# A nanobody against a CENP-V/GFA domain-containing protein

The target was a CENP-V/GFA domain-containing protein from Gammaproteobacteria.

Target sequence: MNRVAQCACKNVEVSVKGDHVRHIACHCDYCQRMSGSVATLCAVYKEEDFLSATGDTTVYELPKWPGAKKYFCSSCGSTVHWVNPVAFPGMHMIAGGCFADPDFPAPDTVTQTKYRQPWCPEFEGADHYEGYSGK

Starting nanobody, numbered sequentially along the chain: QVKLEESGGGLVQAGRSLRLSCAASEHLDSFWTMGWFRQAPGKERESVAVINWEFGGTSYADSVKGRFTISRDNAKKTLYLQMNSLKPEDTAVYYCAALRDWFRPDFSWGQGTQVTVSS

Predicted starting complex, target first:
């Protein structure tokens, strides 16, 4: 089953095949600033399941991560997808909200919950970690 | 914090092979990315090869593609780097590294093992 993620103006379109291997909500302060929200939603796909990207993107190269690139729409500014070969080798990441699909699976992993604002509801059914995953 | 212990470094002639090993102190899962970095004298530490522990996705520096292979043995909690067709420019201290924070580069490092490639 193919899925499609889009920026707000729909100029940028990303297609993936099958299911993500993980859907992460990270509450750390960097992820809050990066998304301008309570968390960054990161749908992680194997590189072979990333089918195509079309539309005009601007690339932001993350200074602390060798080879990491964030792609955002040149027209509307939505961040749609990114890669990080050191943190997520062999993977391609999609902003979970860019699927804009009420049936898209909820995050299965919630990290850095010590930074979550108390007024922000918790994700039900996910594994929750105060720090990074696994502890 | 995970503890990492490298081994397998040494002096080797150009064109020959070495295999580096890195033993981890605890069980690793899909949340762990592990890898090898290297630092030559007077140079910055650079990524050589990384692998997601459970899923096996890999990434290699361009300078080592086709020559080096990263792998792991989950039962032994051990990371490997097979280095074939070694060149003098591969001379460096090689560090095992582990990362669990996908959004912050907070690596755990081993002590390093010297690899010296003579012409």
């Amino acid at each position: 089953m193919n899925r499609v993620a889009q920026c707000a103006c729909k100029n940028v379109e990303v297609s993936v095949k099958g299911d993500h291997v993980r859907h992460i909500a990270c509450h750390c302060d960097y992820c809050q600033r990066m998304s301008g929200s309570v968390a960054t939603l990161c749908a992680v796909y194997k590189e072979e399941d990333f089918l195509s990207a079309t539309g005009d993107t601007t690339v932001y190269e993350l200074p602390k991560w060798p080879g990491a690139k964030k792609y955002f729409c040149s027209s509307c500014g939505s961040t749609v997808h990114w890669v990080n070969p050191v943190a997520f080798p062999g993977m391609h990441m999609i902003a979970g909200g860019c699927f804009a699909d009420p049936d898209f699976p909820a995050p299965d992993t919630v990290t850095q919950t010590k930074y979550r604002q108390p007024w922000c509801p918790e994700f039900e059914g996910a594994d929750h970690y105060e720090g990074y995953s696994g502890k | 914090q995970v503890k990492l212990e490298e081994s397998g470094g040494g002096l080797v002639q150009a064109g020959r092979s070495l295999r580096l090993s890195c033993a981890a102190s605890e069980h690793l899962d899909s949340f762990w990315t592990m890898g090898w970095f290297r630092q030559a004298p007077g140079k910055e530490r650079e990524s050589v090869a990384v692998i997601n522990w459970e899923f096996g996705g890999t990434s290699y520096a361009d300078s080592v593609k086709g020559r080096f292979t990263i792998s792991r043995d989950n039962a032994k909690k051990t990371l490997y780097l097979q280095m074939n067709s070694l060149k003098p420019e591969d001379t460096a201290v090689y560090y095992c590294a582990a990362l669990r924070d996908w959004f912050r580069p907070d690596f755990s490092w081993g002590q390093g093992t010297q690899v010296t490639v003579s012409s």

All structures and binding effects described here were predicted by computation rather than measured.

## CDR3 and CDR1 around target residues 86–89

Predicted affinity after the nanobody mutations L99F and D101N was essentially unchanged. In CDR3, L99 had rested against the target's W65 and A87; phenylalanine kept A87 and exchanged W65 for V86, which the binder's F107 ceased to touch. D101 had packed against target Y132, whereas asparagine only grazed A87 and F88. Gains and losses seemed to balance, and the starting design remained the incumbent.

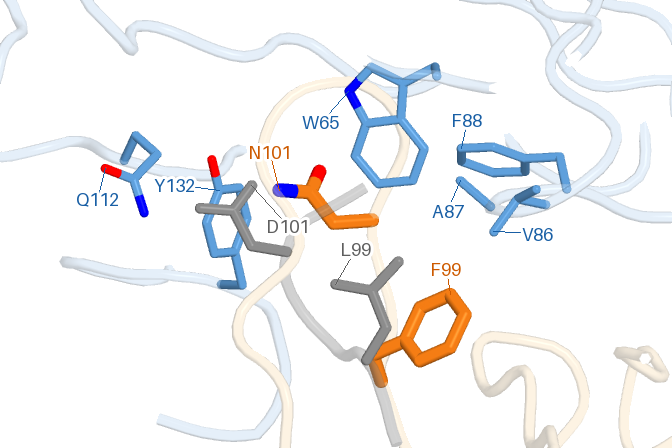
L99F and D101N are shown near target W65, V86, A87 and Y132, with old side chains gray, new ones orange and target residues blue. In every panel, a dashed line is a polar contact in that particular model; the text follows the consensus of the predictions, so the two can differ.

The T33Y variant was predicted to bind far worse. This CDR1 threonine had hydrogen-bonded to the backbone of target A87 and lain against P89. The variant could not be placed reliably on the target, so the idea that tyrosine crowded a close-fitting site was only an inference. Threonine stayed.

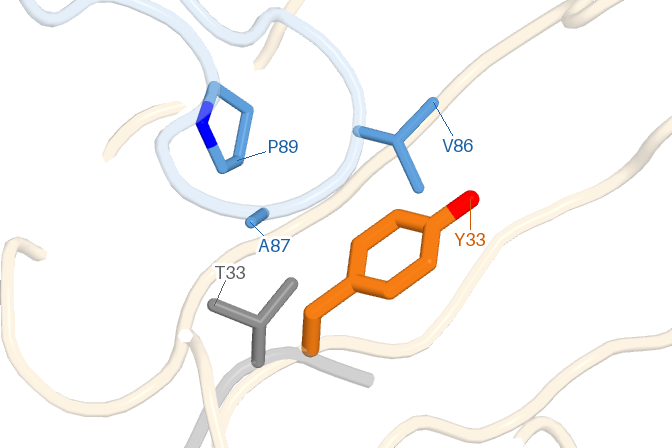
T33Y is shown with target V86, A87 and P89.

For W102P, the prediction was better binding. Tryptophan had contacted the target's R22, I24 and F88; proline kept F88 and reached Y132. Although the mutation lay in CDR3, CDR1 also changed partners: it lost contacts with target R22 and S133, while its W32 and T33 gained hydrogen bonds to the backbone of target A87 and V86, respectively. A compact, rigid residue may have let both loops settle differently. This variant became the incumbent.

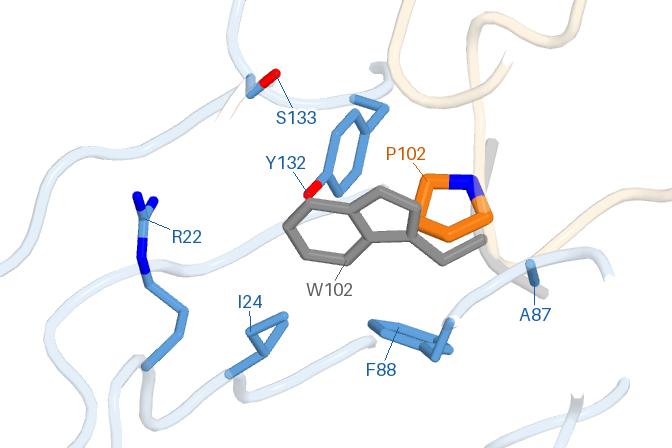
W102P is shown with target R22, I24, F88 and Y132.

P102L appeared detrimental to computed binding. Leucine touched target I24 and F88, as tryptophan had, but gave up Y132. The hydrogen bond from binder T33 to target V86 also disappeared. This suggested that proline's shape or backbone restraint mattered more than hydrophobicity alone, and proline was retained.

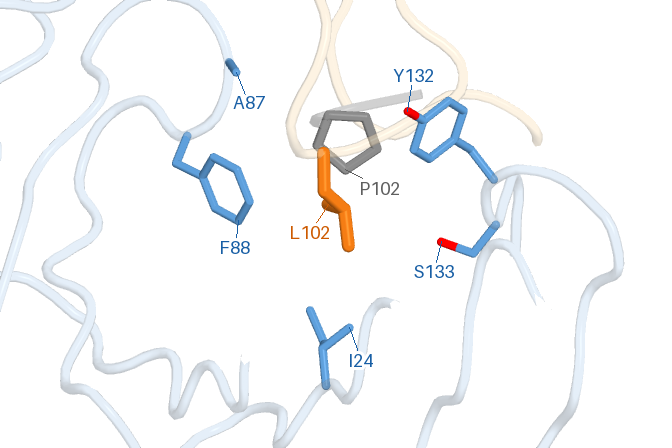
P102L is shown with target I24, F88 and Y132.

## CDR2 beside target residues 89–91

With F55K, the binder was expected to bind less tightly than the incumbent. Phenylalanine had covered the target's V21, R22 and M91, while lysine only brushed M91. Lost nonpolar packing, perhaps aggravated by a positive charge near an arginine, was the likely cost. The mutation was discarded.

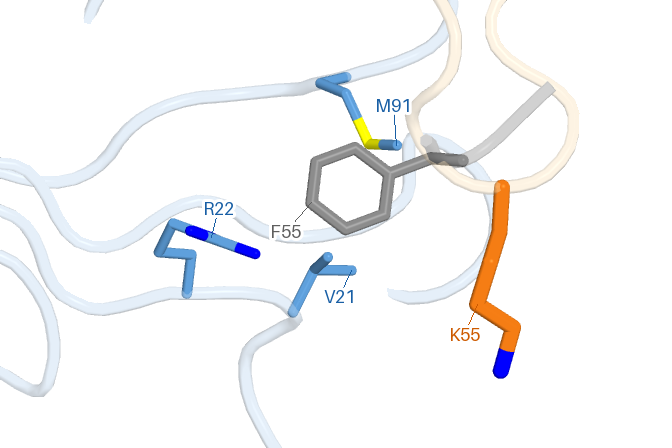
F55K is shown with target V21, R22 and M91.

Modelled affinity after T58Y was about the same. Threonine and tyrosine alike made only glancing contact with target P89 and G90, so the added ring apparently found little to bind. The incumbent stood.

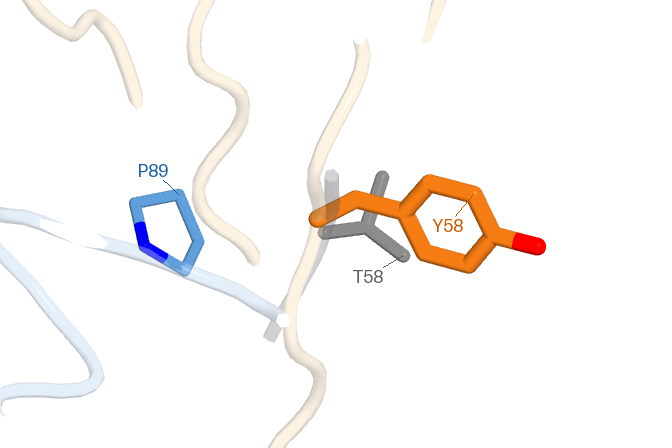
T58Y is shown beside target P89.

## CDR3 between the target's cysteines and Q112

The F103N variant was predicted to bind better. Phenylalanine had lain against target I24, C26, C31 and F88; asparagine instead packed against Q112 and hydrogen-bonded to it, replacing the binder's D101 as that residue's partner. An amide can both donate and accept hydrogen bonds, which plausibly suited it to a glutamine. The gain came despite the loss of a salt bridge between binder R104 and target D29, and F103N joined W102P in the incumbent.

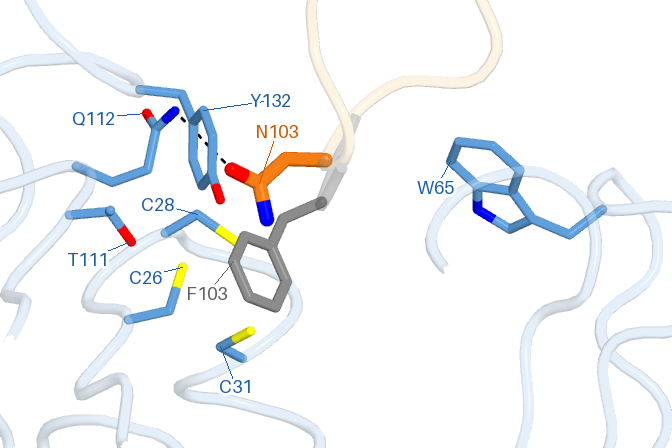
F103N is shown with target C26, C31 and Q112.

## The loops facing target R22, K46 and W65

For F55L with G56D, the computed verdict was stronger binding. In CDR2, leucine kept phenylalanine's contacts with target R22 and F88 but released V21 and M91. Glycine had lacked a steady partner, whereas D56 made a backbone hydrogen bond with target K46, whose positive charge may also have favored an acidic neighbor. The binder's E54 gained a hydrogen bond to target S133. This variant could not separate the two mutations' contributions, and both entered the incumbent.

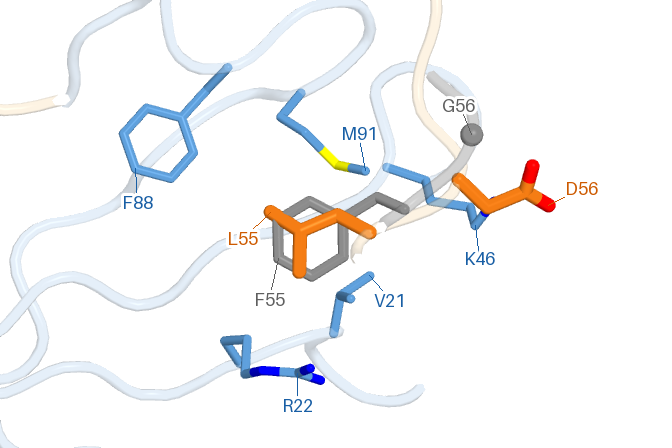
F55L and G56D are shown with target V21, R22, K46, F88 and M91.

D56G and P102Y together appeared highly detrimental to predicted binding. Glycine lost the bond to target K46, and binder E54 lost its bond to target S133. Tyrosine touched the same target residues as proline, F88 and Y132, so any penalty there may have come from bulk or a less restrained backbone. The decline could not be assigned to either mutation alone, and neither was kept.

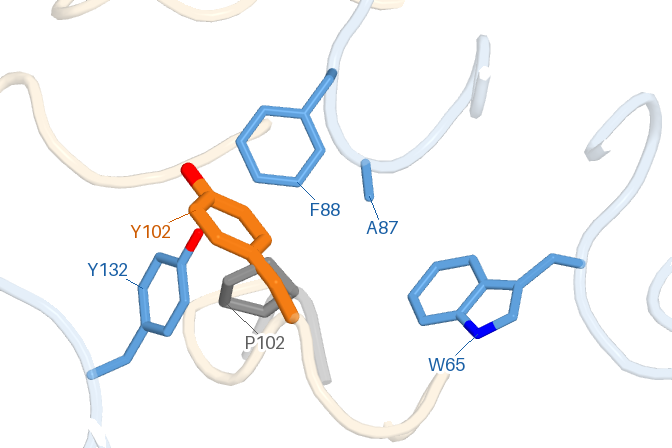
P102Y is shown with target W65, A87, F88 and Y132.

With P105K, the binder was expected to hold the target less tightly. Lysine preserved this CDR3 proline's packing against target K64 and W65 and even added a hydrogen bond to the K64 backbone, although binder L99 lost touch with target A87. The contacts did not clearly explain the result; a looser loop or repulsion between lysines was possible. Proline stayed.

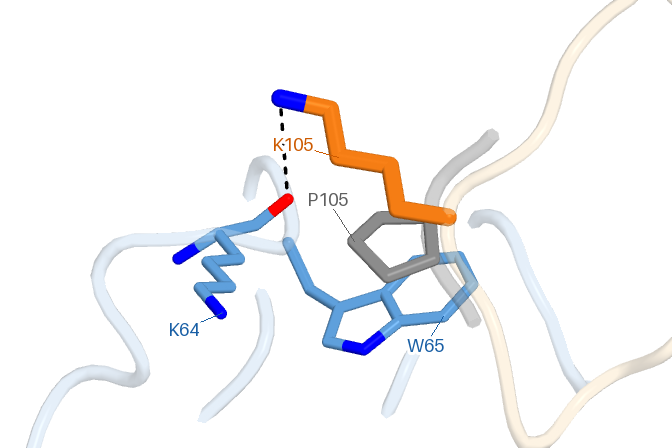
P105K is shown with target K64 and W65.

Computed affinity after T58S and L99Y was greatly reduced. Serine kept threonine's main-chain hydrogen bond with target G90 and added another with P89. Tyrosine kept leucine's contacts with target W65 and A87, reached V86 and bonded to the A87 backbone. Elsewhere, binder D56 gained a salt bridge to target K46, but binder S59 and N103 lost their hydrogen bonds to target P85 and Q112, and binder T33 came away from target P89. The new contacts may have formed at the expense of the wider fit, though neither mutation was tested alone. The pair was discarded.

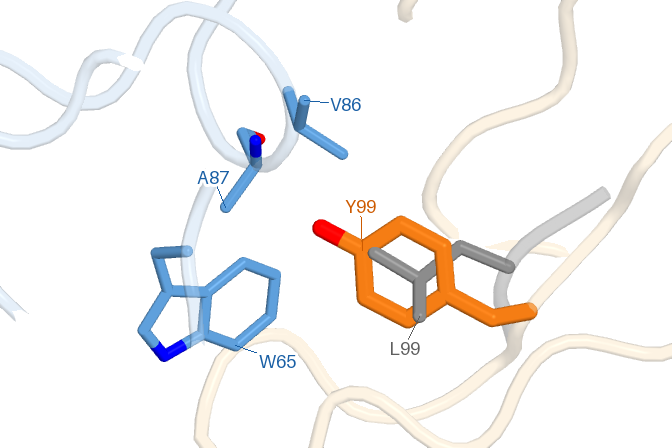
L99Y is shown with target W65, V86 and A87.

The variant carrying S30T and L55F was predicted to bind worse. In CDR1, serine and threonine both merely skimmed target K135. Phenylalanine at position 55 kept target R22 and F88 and recovered V21 and M91, while binder L99 lost its contact with target A87. The result was consistent with leucine fitting better despite touching less, but an effect of S30T could not be excluded. The incumbent was unchanged.

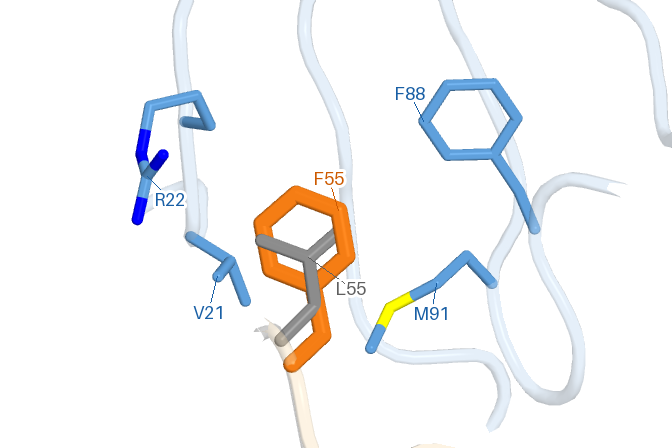
L55F is shown with target V21, R22, F88 and M91.

## Polar contacts with target D29, K46 and the V86 backbone

For R104Y, the prediction was no appreciable difference. This CDR3 arginine, by now without its salt bridge, had only lightly touched target W65 and Y115. Tyrosine hydrogen-bonded to target D29, and binder D101 regained its bond to target Q112. Such bonds may have done little more than replace bonds to water. Arginine was retained.

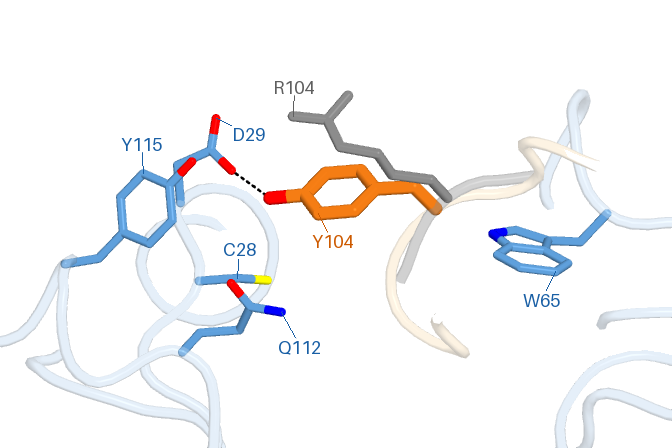
R104Y is shown with target D29, W65, Q112 and Y115.

D56Y appeared harmful to modelled binding. The backbone hydrogen bond with target K46 vanished, and tyrosine found no stable partner. Since glycine had also lacked this bond, aspartate probably helped position CDR2 near the lysine through its charge or conformational preference. It remained in the incumbent.

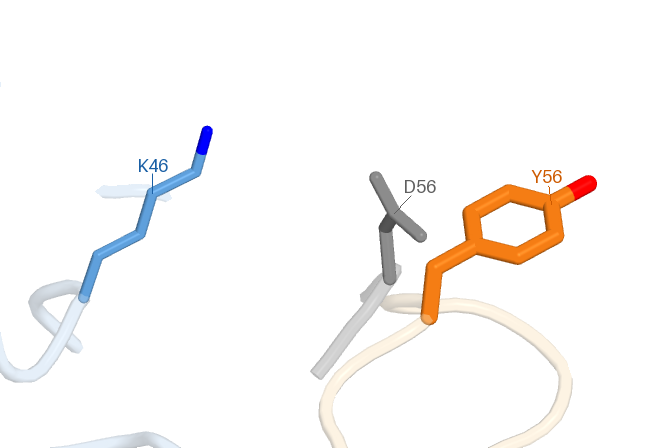
D56Y is shown beside target K46.

With T33S, the binder was expected to bind about as tightly. Serine preserved the hydrogen bond to the backbone of target V86 but lost threonine's packing against A87 and P89. Taken with T33Y, this suggested that a small hydroxyl-bearing side chain sufficed and that the methyl group added little. The mutation was not carried forward.

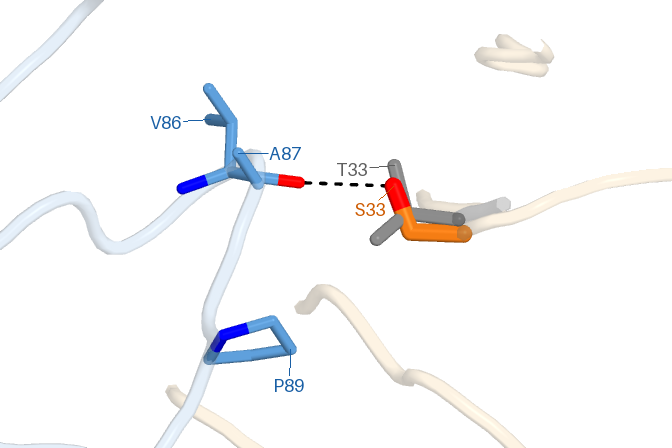
T33S is shown with target V86, A87 and P89.

## The interface as a whole

The best design carried F55L, G56D, W102P and F103N. It was predicted to bind far better than the starting nanobody, with a confidently modelled interface.

Final sequence: QVKLEESGGGLVQAGRSLRLSCAASEHLDSFWTMGWFRQAPGKERESVAVINWELDGTSYADSVKGRFTISRDNAKKTLYLQMNSLKPEDTAVYYCAALRDPNRPDFSWGQGTQVTVSS

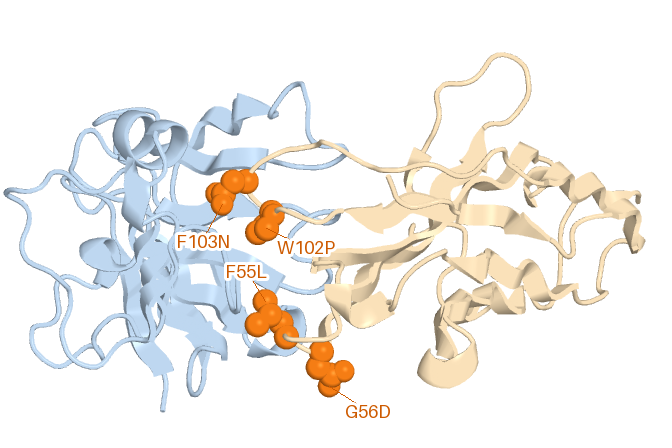
The final complex is shown with the target pale blue, the binder pale orange and the side chains that differ from the start as orange spheres.

The predictions favored a binder that gripped the target's P85–G90 segment. Binder W32, T33, T58 and S59 hydrogen-bonded to its backbone, while F37, V50, L55, L99, P102 and F107 supplied nonpolar packing around its side chains.

On the binder, the favored choices were threonine or serine at position 33, proline at 102 against target F88 and Y132, and proline at 105 against target K64 and W65. Asparagine was preferred at 103, facing target Q112. In CDR2, leucine at 55 beside target R22 and F88 was favored together with aspartate at 56 beside target K46.

The predictions argued against tyrosine at binder positions 33 and 56, lysine at 55 and 105, and leucine at 102. Tyrosines at 99 and 102 were also suspect, though each was seen only alongside another mutation, whereas positions 58 and 104 tolerated tyrosine without benefit. Overall, the models favored compact side chains that preserved the surrounding hydrogen bonds over larger ones that simply added contacts.